Fitting a nanobody to a helical site on a chromosome segregation ATPase

A histidine, able both to hydrogen bond and to pack with its flat ring, sits among the leucines and charged residues of a helical site on a chromosome segregation ATPase from Gammaproteobacteria. That protein is our target, and the binder is a nanobody. Every structure and every change in binding here comes from calculation, not experiment.

The target, possibly a single domain of the protein: MKESLKQHLEQLHDTLSKGEPLDSESKDLLKQLDADIQKVLSGEEDEGLSYRLEQQAVDFEGQHPQLSAILRDIMDALSKMGI

The starting nanobody: QVQLQESGGGLVQAGGSLRLSCTTSGFLTGMDVISWFRQAPGEEREFVGEILLLWDKTRYADSVKGRFTISRDNAKNTFYLQMNSLKTEDTAVYYCARGRLLQPTALPEDHDPWGQGTQVTVSS

The predicted pose of the binder on its target:
Amino acid sequence: MKESLKQHLEQLHDTLSKGEPLDSESKDLLKQLDADIQKVLSGEEDEGLSYRLEQQAVDFEGQHPQLSAILRDIMDALSKMGI
Amino acid sequence: QVQLQESGGGLVQAGGSLRLSCTTSGFLTGMDVISWFRQAPGEEREFVGEILLLWDKTRYADSVKGRFTISRDNAKNTFYLQMNSLKTEDTAVYYCARGRLLQPTALPEDHDPWGQGTQVTVSS
């Protein structure tokens, strides 16, 4: 369960490091996700995470479809963890 | 507040080895990345390598792959850059810096904080 999430986070990191530059708005969205995932990894509950992830996947779909796809994989992994 | 301090720089002959340390204080999490950069005179900071703290996975720039190794010692809150088969082109100030897993970390702009740097000089 956590191992699948870690795999998708690694894939996201690799994509960010190899891809085109992100604008500041996109970077801010990823900073918010970073904080949310940190809560999940520490065992804290985050009531709005699924909603925020879905909105971020939609926001990235047009210009960053690879990132959007990975975010959807993260959503699936979190759902399987009961989040 | 996270703080980073490099040490272990010095003068070494080409072909030699040197180990740099990055001692950390403050709280690091699995969403942090510890990156090494270097800056030669008149050049921009260049990515050297990183360690992803979520599972201790390392990555390296092509120019150092096979020669440099990053490791950590959690008991000492310290990260190491082991540099082998050193070349004169490796001469630079070496920095450690904290990045975040969900930010690009191959460029210096997304790291905070930075260490103050340690000089490595490789003579021929």
């Amino acid at each position: 369960m956590k191992e699948s999430l870690k795999q998708h986070l690694e894939q996201l990191h690799d994509t960010l490091s190899k891809g085109e530059p992100l604008d500041s708005e996109s970077k801010d969205l990823l900073k918010q996700l970073d904080a949310d995932i940190q809560k999940v990894l520490s065992g804290e509950e985050d009531e709005g995470l699924s909603y925020r992830l879905e909105q971020q996947a939609v926001d990235f779909e047009g210009q960053h479809p690879q990132l959007s796809a990975i975010l959807r994989d993260i959503m699936d992994a979190l759902s399987k963890m009961g989040i | 507040q996270v703080q980073l301090q490099e040490s272990g720089g010095g003068l070494v002959q080409a072909g030699g080895s040197l180990r740099l340390s990055c001692t950390t204080s403050g709280f690091l999490t699995g969403m942090d990345v510890i990156s090494w950069f270097r800056q030669a005179p008149g050049e921009e900071r260049e990515f050297v390598g990183e360690i992803l703290l979520l599972w201790d996975k390392t990555r390296y720039a092509d120019s150092v792959k096979g020669r440099f190794t990053i490791s950590r010692d959690n008991a000492k809150n310290t990260f190491y850059l082991q540099m082998n088969s050193l070349k004169t082109e490796d001469t630079a100030v070496y920095y450690c810096a904290r990045g975040r897993l969900l930010q690009p970390t191959a460029l210096p702009e997304d790291h905070d904080p930075w260490g103050q740097g340690t000089q490595v000089t490789v003579s021929s």

Numbering is sequential along each chain, with no antibody scheme. The histidine is target H13. Each candidate is built from, and compared with, the best design so far, called the reference.

Problem. In the binder's CDR3 loop, L101 rests on target L9 and H13 and hydrogen bonds to H13 through its backbone, while P104 grazes target L16. What do L101R and P104L do together?

Solution. Predicted affinity decreases sharply, and the model finds no reliable pose. Burying a charge at 101 may be costly, but the two swaps cannot be separated.

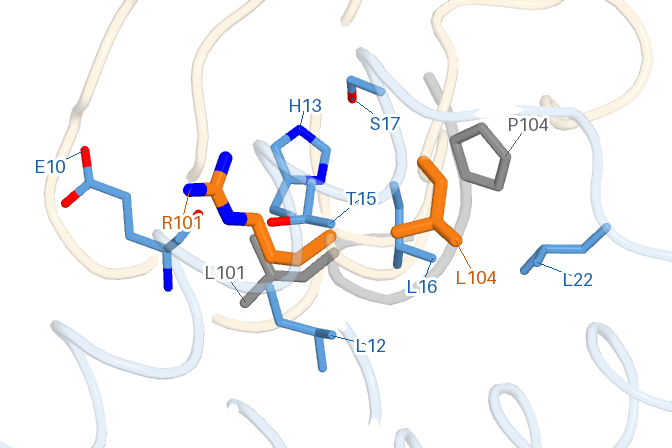
L101R and P104L laid onto the earlier pose near target H13 and L16, with old side chains gray, new ones orange and target residues blue. In every panel, a dashed line is a polar contact in that particular model; the text counts only contacts that most of the models share.

Problem. Next along CDR3, L102 lies against target L12, L33 and D34. How does L102N fare?

Solution. It brings a large predicted loss, with no dependable placement. Asparagine is close to leucine in size but polar, and the target's leucines probably cannot repay the water it must shed.

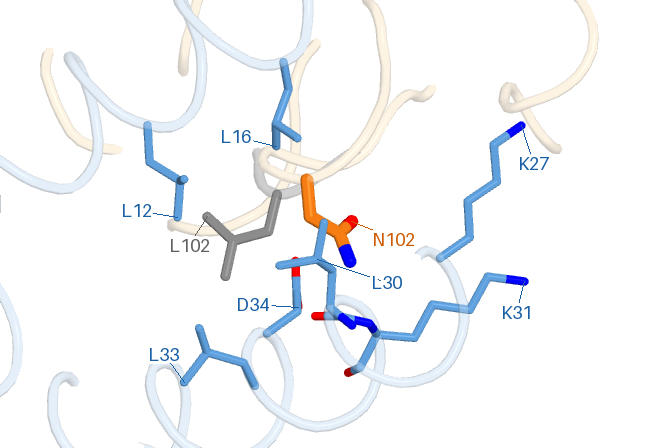
L102N laid onto the earlier pose near target L12, L33 and D34.

Problem. Return to binder L101, on target L9 and H13. What follows from the single swap L101Y?

Solution. The calculation strongly disfavors it and leaves the pose uncertain. A space that suits leucine may be too tight for a rigid ring tipped with a hydroxyl.

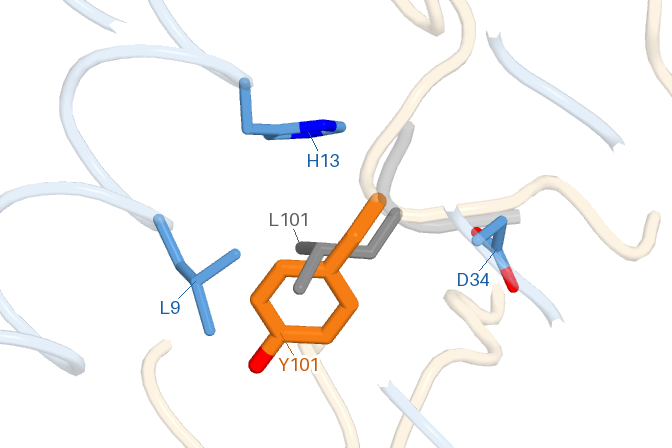
L101Y beside target L9, H13 and D34.

Problem. Q103 in CDR3 hydrogen bonds to the backbone of target K27. What happens with Q103V?

Solution. Predicted affinity increases, and this candidate becomes the reference. Valine gives up the bond and leans on target K31, perhaps profiting from the nonpolar stem of the lysine. Other contacts shift too: the backbone of binder L101 gains a hydrogen bond to target D34, while binder T105 loses its bond to H13 and binder R59 its salt bridge to E10.

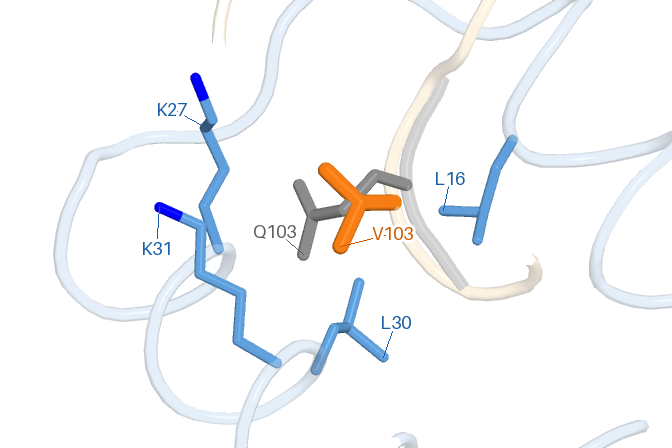
Q103V near target K27, L30 and K31.

Problem. Binder V103 now touches target K31. What does one more carbon, V103I, do?

Solution. Predicted affinity is about the same, so valine stays. Isoleucine reaches target L30 as well as K31, and binder R59 regains its salt bridge. Added contacts need not mean added benefit.

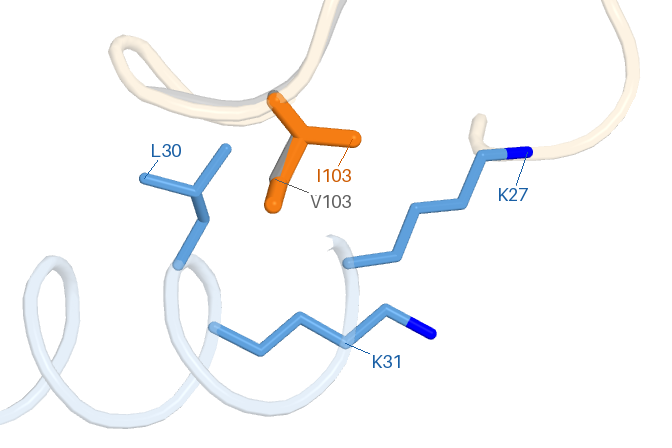
V103I near target K27, L30 and K31.

Problem. In CDR1, M31 spans target D34, I37, Q38 and L41. How does M31L compare?

Solution. The calculation has no real preference, and methionine remains. Leucine keeps only I37 and Q38, which suggests that methionine's longer reach contributes little here.

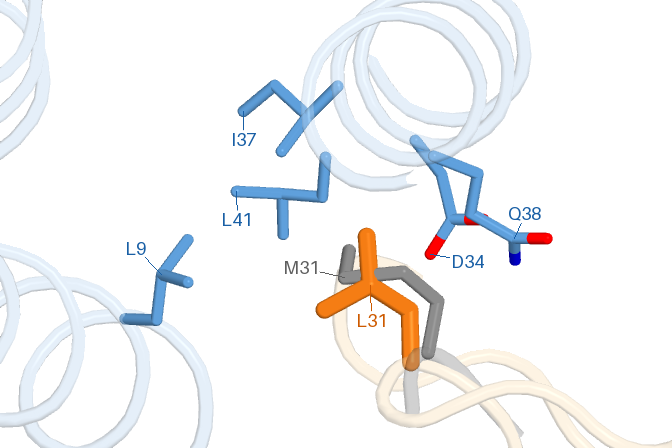
M31L with target D34, I37, Q38 and L41.

Problem. In CDR2, L54 sits against target K6. What comes of L54E?

Solution. The result is a predicted gain, and E54 joins the reference. Glutamate contacts target M1 and K6. Nearby, binder W55 adds hydrogen bonds to target E10 and the K6 backbone, and binder K57 forms a salt bridge with target D14. An acid plausibly suits the positive charge of K6 and the chain's amino terminus, although E54 shows no salt bridge itself.

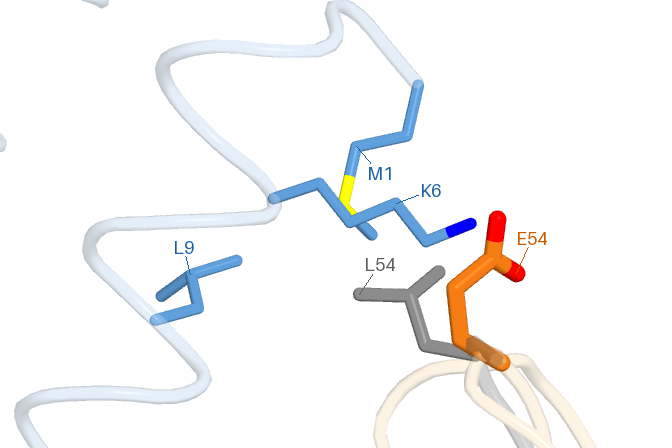
L54E beside target M1, K6 and L9.

Problem. W55 in CDR2 covers target K6, L9 and E10, hydrogen bonding to E10 and the K6 backbone. What about W55Y?

Solution. Modelled binding is essentially unchanged, and the reference keeps tryptophan. Tyrosine loses L9 but still packs and hydrogen bonds at K6 and E10, so either aromatic ring seems able to serve in this setting.

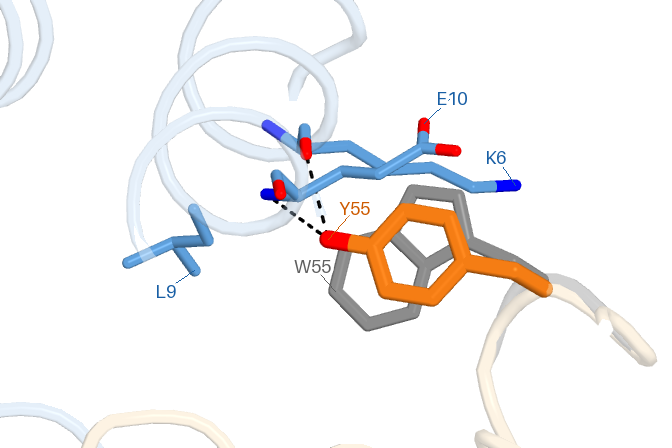
W55Y against target K6, L9 and E10.

Problem. Binder E54 touches target M1 and K6, and binder V103 touches target K31. What if E54L and V103R come together?

Solution. This candidate is much less likely to bind, by the model. Both new side chains only brush the target, and several bonds disappear, including that from the binder's L101 backbone to target D34. Losing the acid near K6 and placing a positive charge near K31 could each contribute.

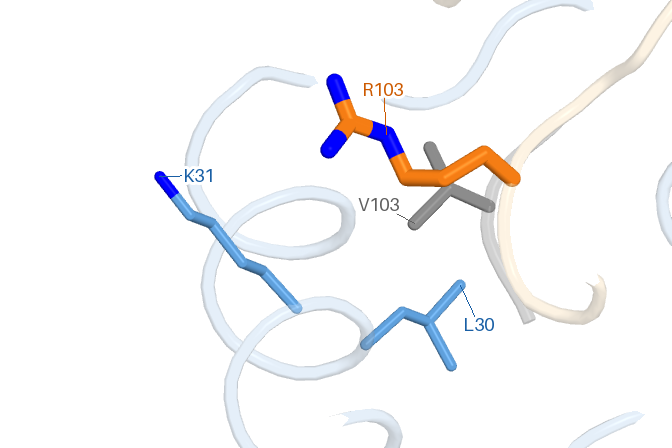
V103R near target L30 and K31.

Problem. Consider binder W55 again, spread over target K6, L9 and E10. Where does W55E lead?

Solution. Predicted affinity decreases steeply, and no trustworthy pose emerges. Glutamate lacks the broad ring that tryptophan and tyrosine share, and target E10 may repel it.

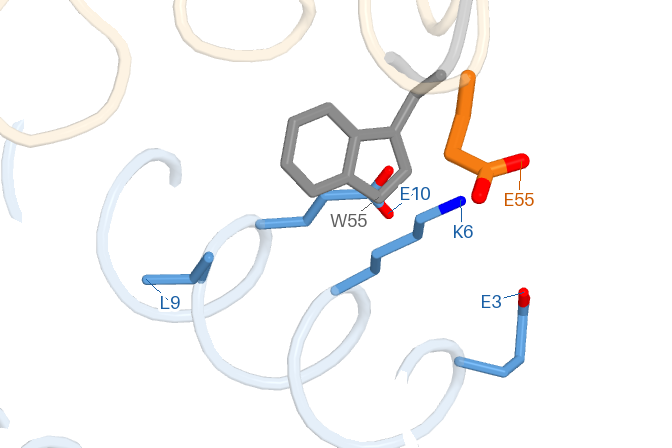
W55E near target E3, K6, L9 and E10.

Problem. In CDR3, R100 makes a salt bridge with target D34, and P104 now rests on target L16. What do R100D and P104S do as a pair?

Solution. The pair is favored by the calculation, and both swaps enter the reference. S104 makes a backbone hydrogen bond to target H13, while binder E50, T105 and L107 gain packing against target H13, L16 and P21 respectively. D100 lies close to target D34, a meeting of like charges that would ordinarily cost something. Replacing the rigid proline may let the loop settle differently, but neither swap can be credited alone.

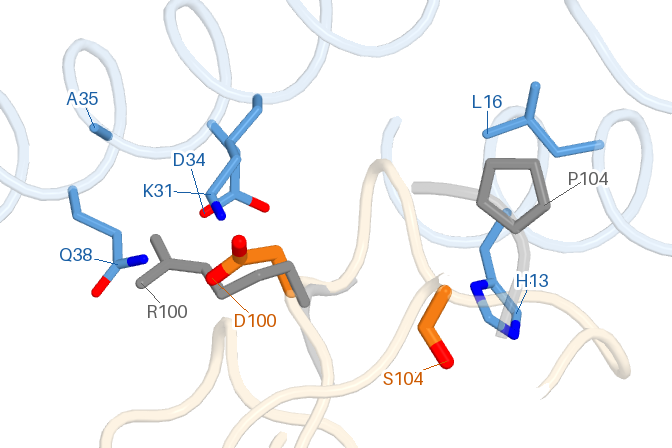
R100D and P104S with target H13, L16 and D34.

Problem. Binder E54 still meets target M1 and K6. In this reference, what does E54L do alone?

Solution. It causes a large predicted loss, and the model can no longer place the binder with confidence. This isolates position 54 and supports the idea that a negative charge suits that end of the site.

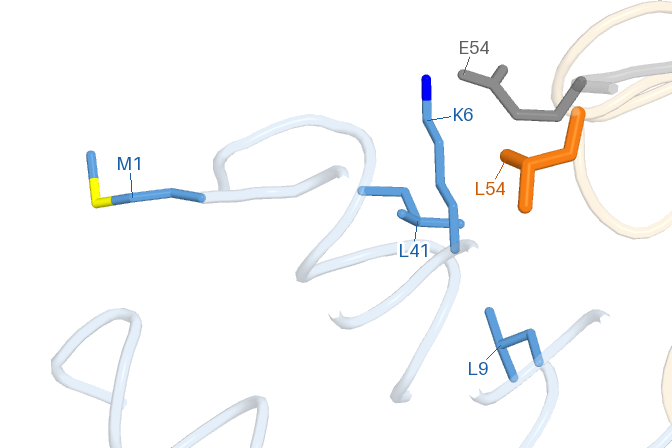
E54L near target M1, K6, L9 and L41.

Problem. G30 in CDR1 has no lasting contact with the target, while binder E54 touches target M1 and K6. How does G30A fare alongside E54L?

Solution. The combination is strongly disfavored by the calculation. A30 makes no consistent contact either, and L54 lies on target K6 and L41. Binder W55 loses its bond to the K6 backbone and its contact with L9. E54L could account for the result, and alanine offers no rescue.

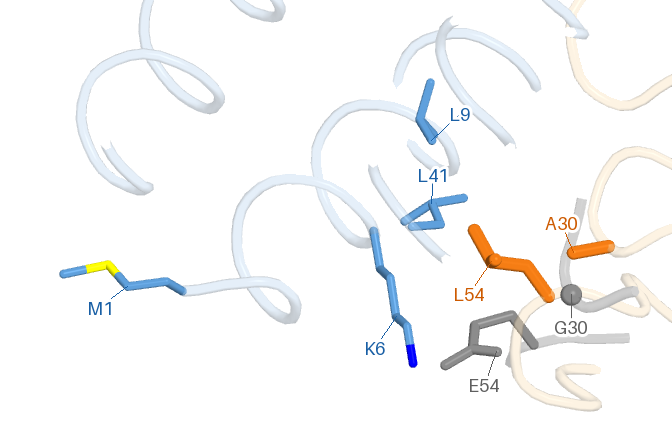
E54L and G30A with target M1, K6, L9 and L41.

Problem. Further along CDR3, T105 rests on target L16 and L107 on target P21. What follows from T105V with L107R?

Solution. Predicted affinity decreases. V105 touches L16 and S17, and R107 keeps P21 but approaches the positive charge of target K27. Repulsion is a plausible cause, though the loss of threonine's hydroxyl may also matter.

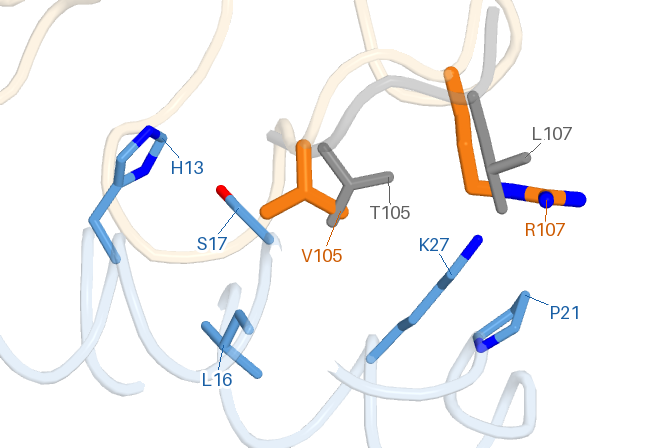
L107R and T105V near target L16, S17, P21 and K27.

Problem. Binder D100 sits against target D34, acid beside acid. What does D100S do?

Solution. By the model, the candidate is far less likely to bind. Serine hydrogen bonds to D34, but binder E50 loses its packing on target H13, and binder V103 loses a contact it has acquired with target L30. The local chemistry does not explain the result; aspartate may help hold the loop in shape.

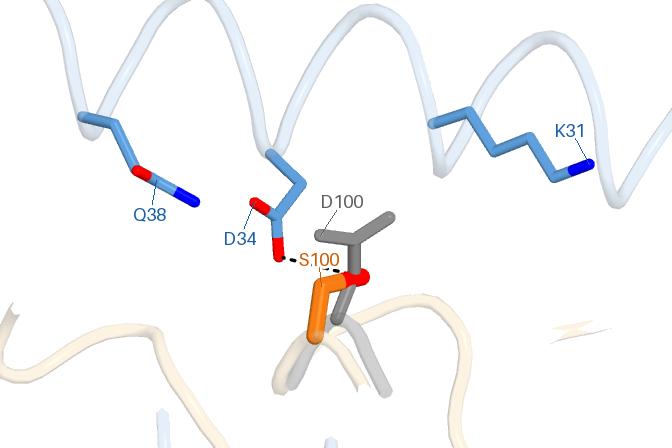
D100S near target K31, D34 and Q38.

Problem. In the reference, binder V103 lies across target L30 and K31. How does V103G compare?

Solution. A large predicted loss follows. Glycine only skims target H13 and K31, and binder E50, R59 and D100 lose contacts too. Removing the side chain probably leaves a gap and makes CDR3 more flexible.

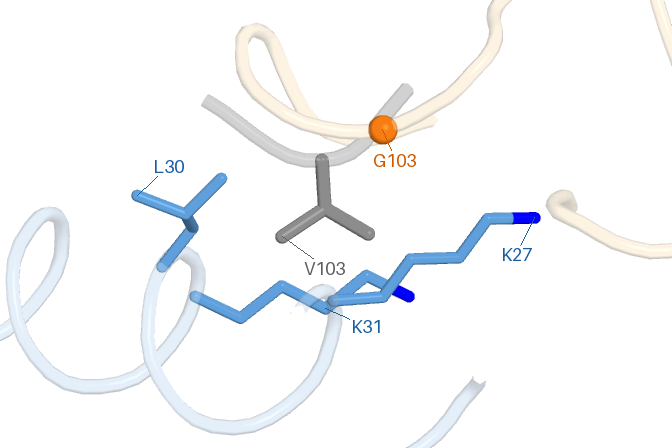
V103G near target K27, L30 and K31.

Problem. Binder W55 covers target K6, L9 and E10, and binder L107 touches target P21. What happens with W55Y and L107R together?

Solution. Predicted affinity decreases greatly. Y55 loses the L9 contact and the hydrogen bond to E10, while R107 keeps P21 and bonds to the backbone of target G19. Suspicion falls on arginine, since W55Y alone makes little difference. That comparison uses an earlier reference, however, and L107R is never tried alone.

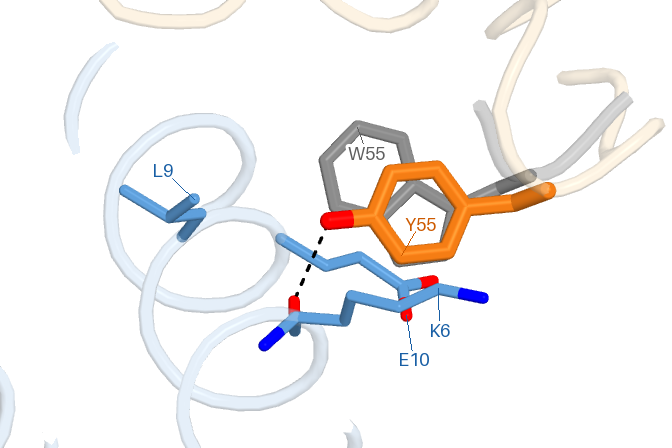
W55Y beside target K6, L9 and E10.

The best design overall carries Q103V, L54E, R100D and P104S. The calculation favors it strongly over the start and models its interface with confidence.

Its sequence: QVQLQESGGGLVQAGGSLRLSCTTSGFLTGMDVISWFRQAPGEEREFVGEILLEWDKTRYADSVKGRFTISRDNAKNTFYLQMNSLKTEDTAVYYCARGDLLVSTALPEDHDPWGQGTQVTVSS

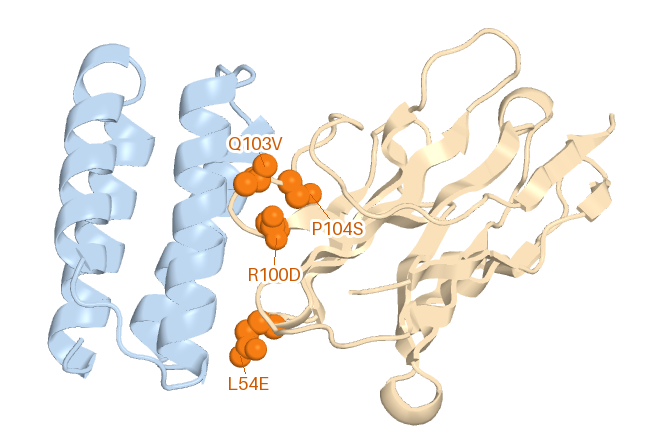
The final complex, with the target pale blue, the binder pale orange and the side chains that differ from the start as orange spheres.

What, then, does this target want? At the center, the predictions favor moderately sized nonpolar side chains in CDR3: L101 on target L9 and H13, L102 on target L12 and L33, and valine or isoleucine at 103 by target L30 and K31. Backbone hydrogen bonds to target H13 and D34 accompany this packing. Binder D100 and S104 are favored as a pair, with T105 and L107 extending the interface to target L16 and P21.

In CDR2, the predictions favor glutamate at 54, by target M1 and K6, and an aromatic residue at 55, over target K6 and E10. Position 31 in CDR1 accepts methionine or leucine.

They disfavor tyrosine at binder position 101, asparagine at 102, glycine at 103, serine in place of D100, leucine at 54 and glutamate at 55. Arginine at 101, 103 or 107 also appears only in disfavored candidates, though always with a second swap that may share the blame.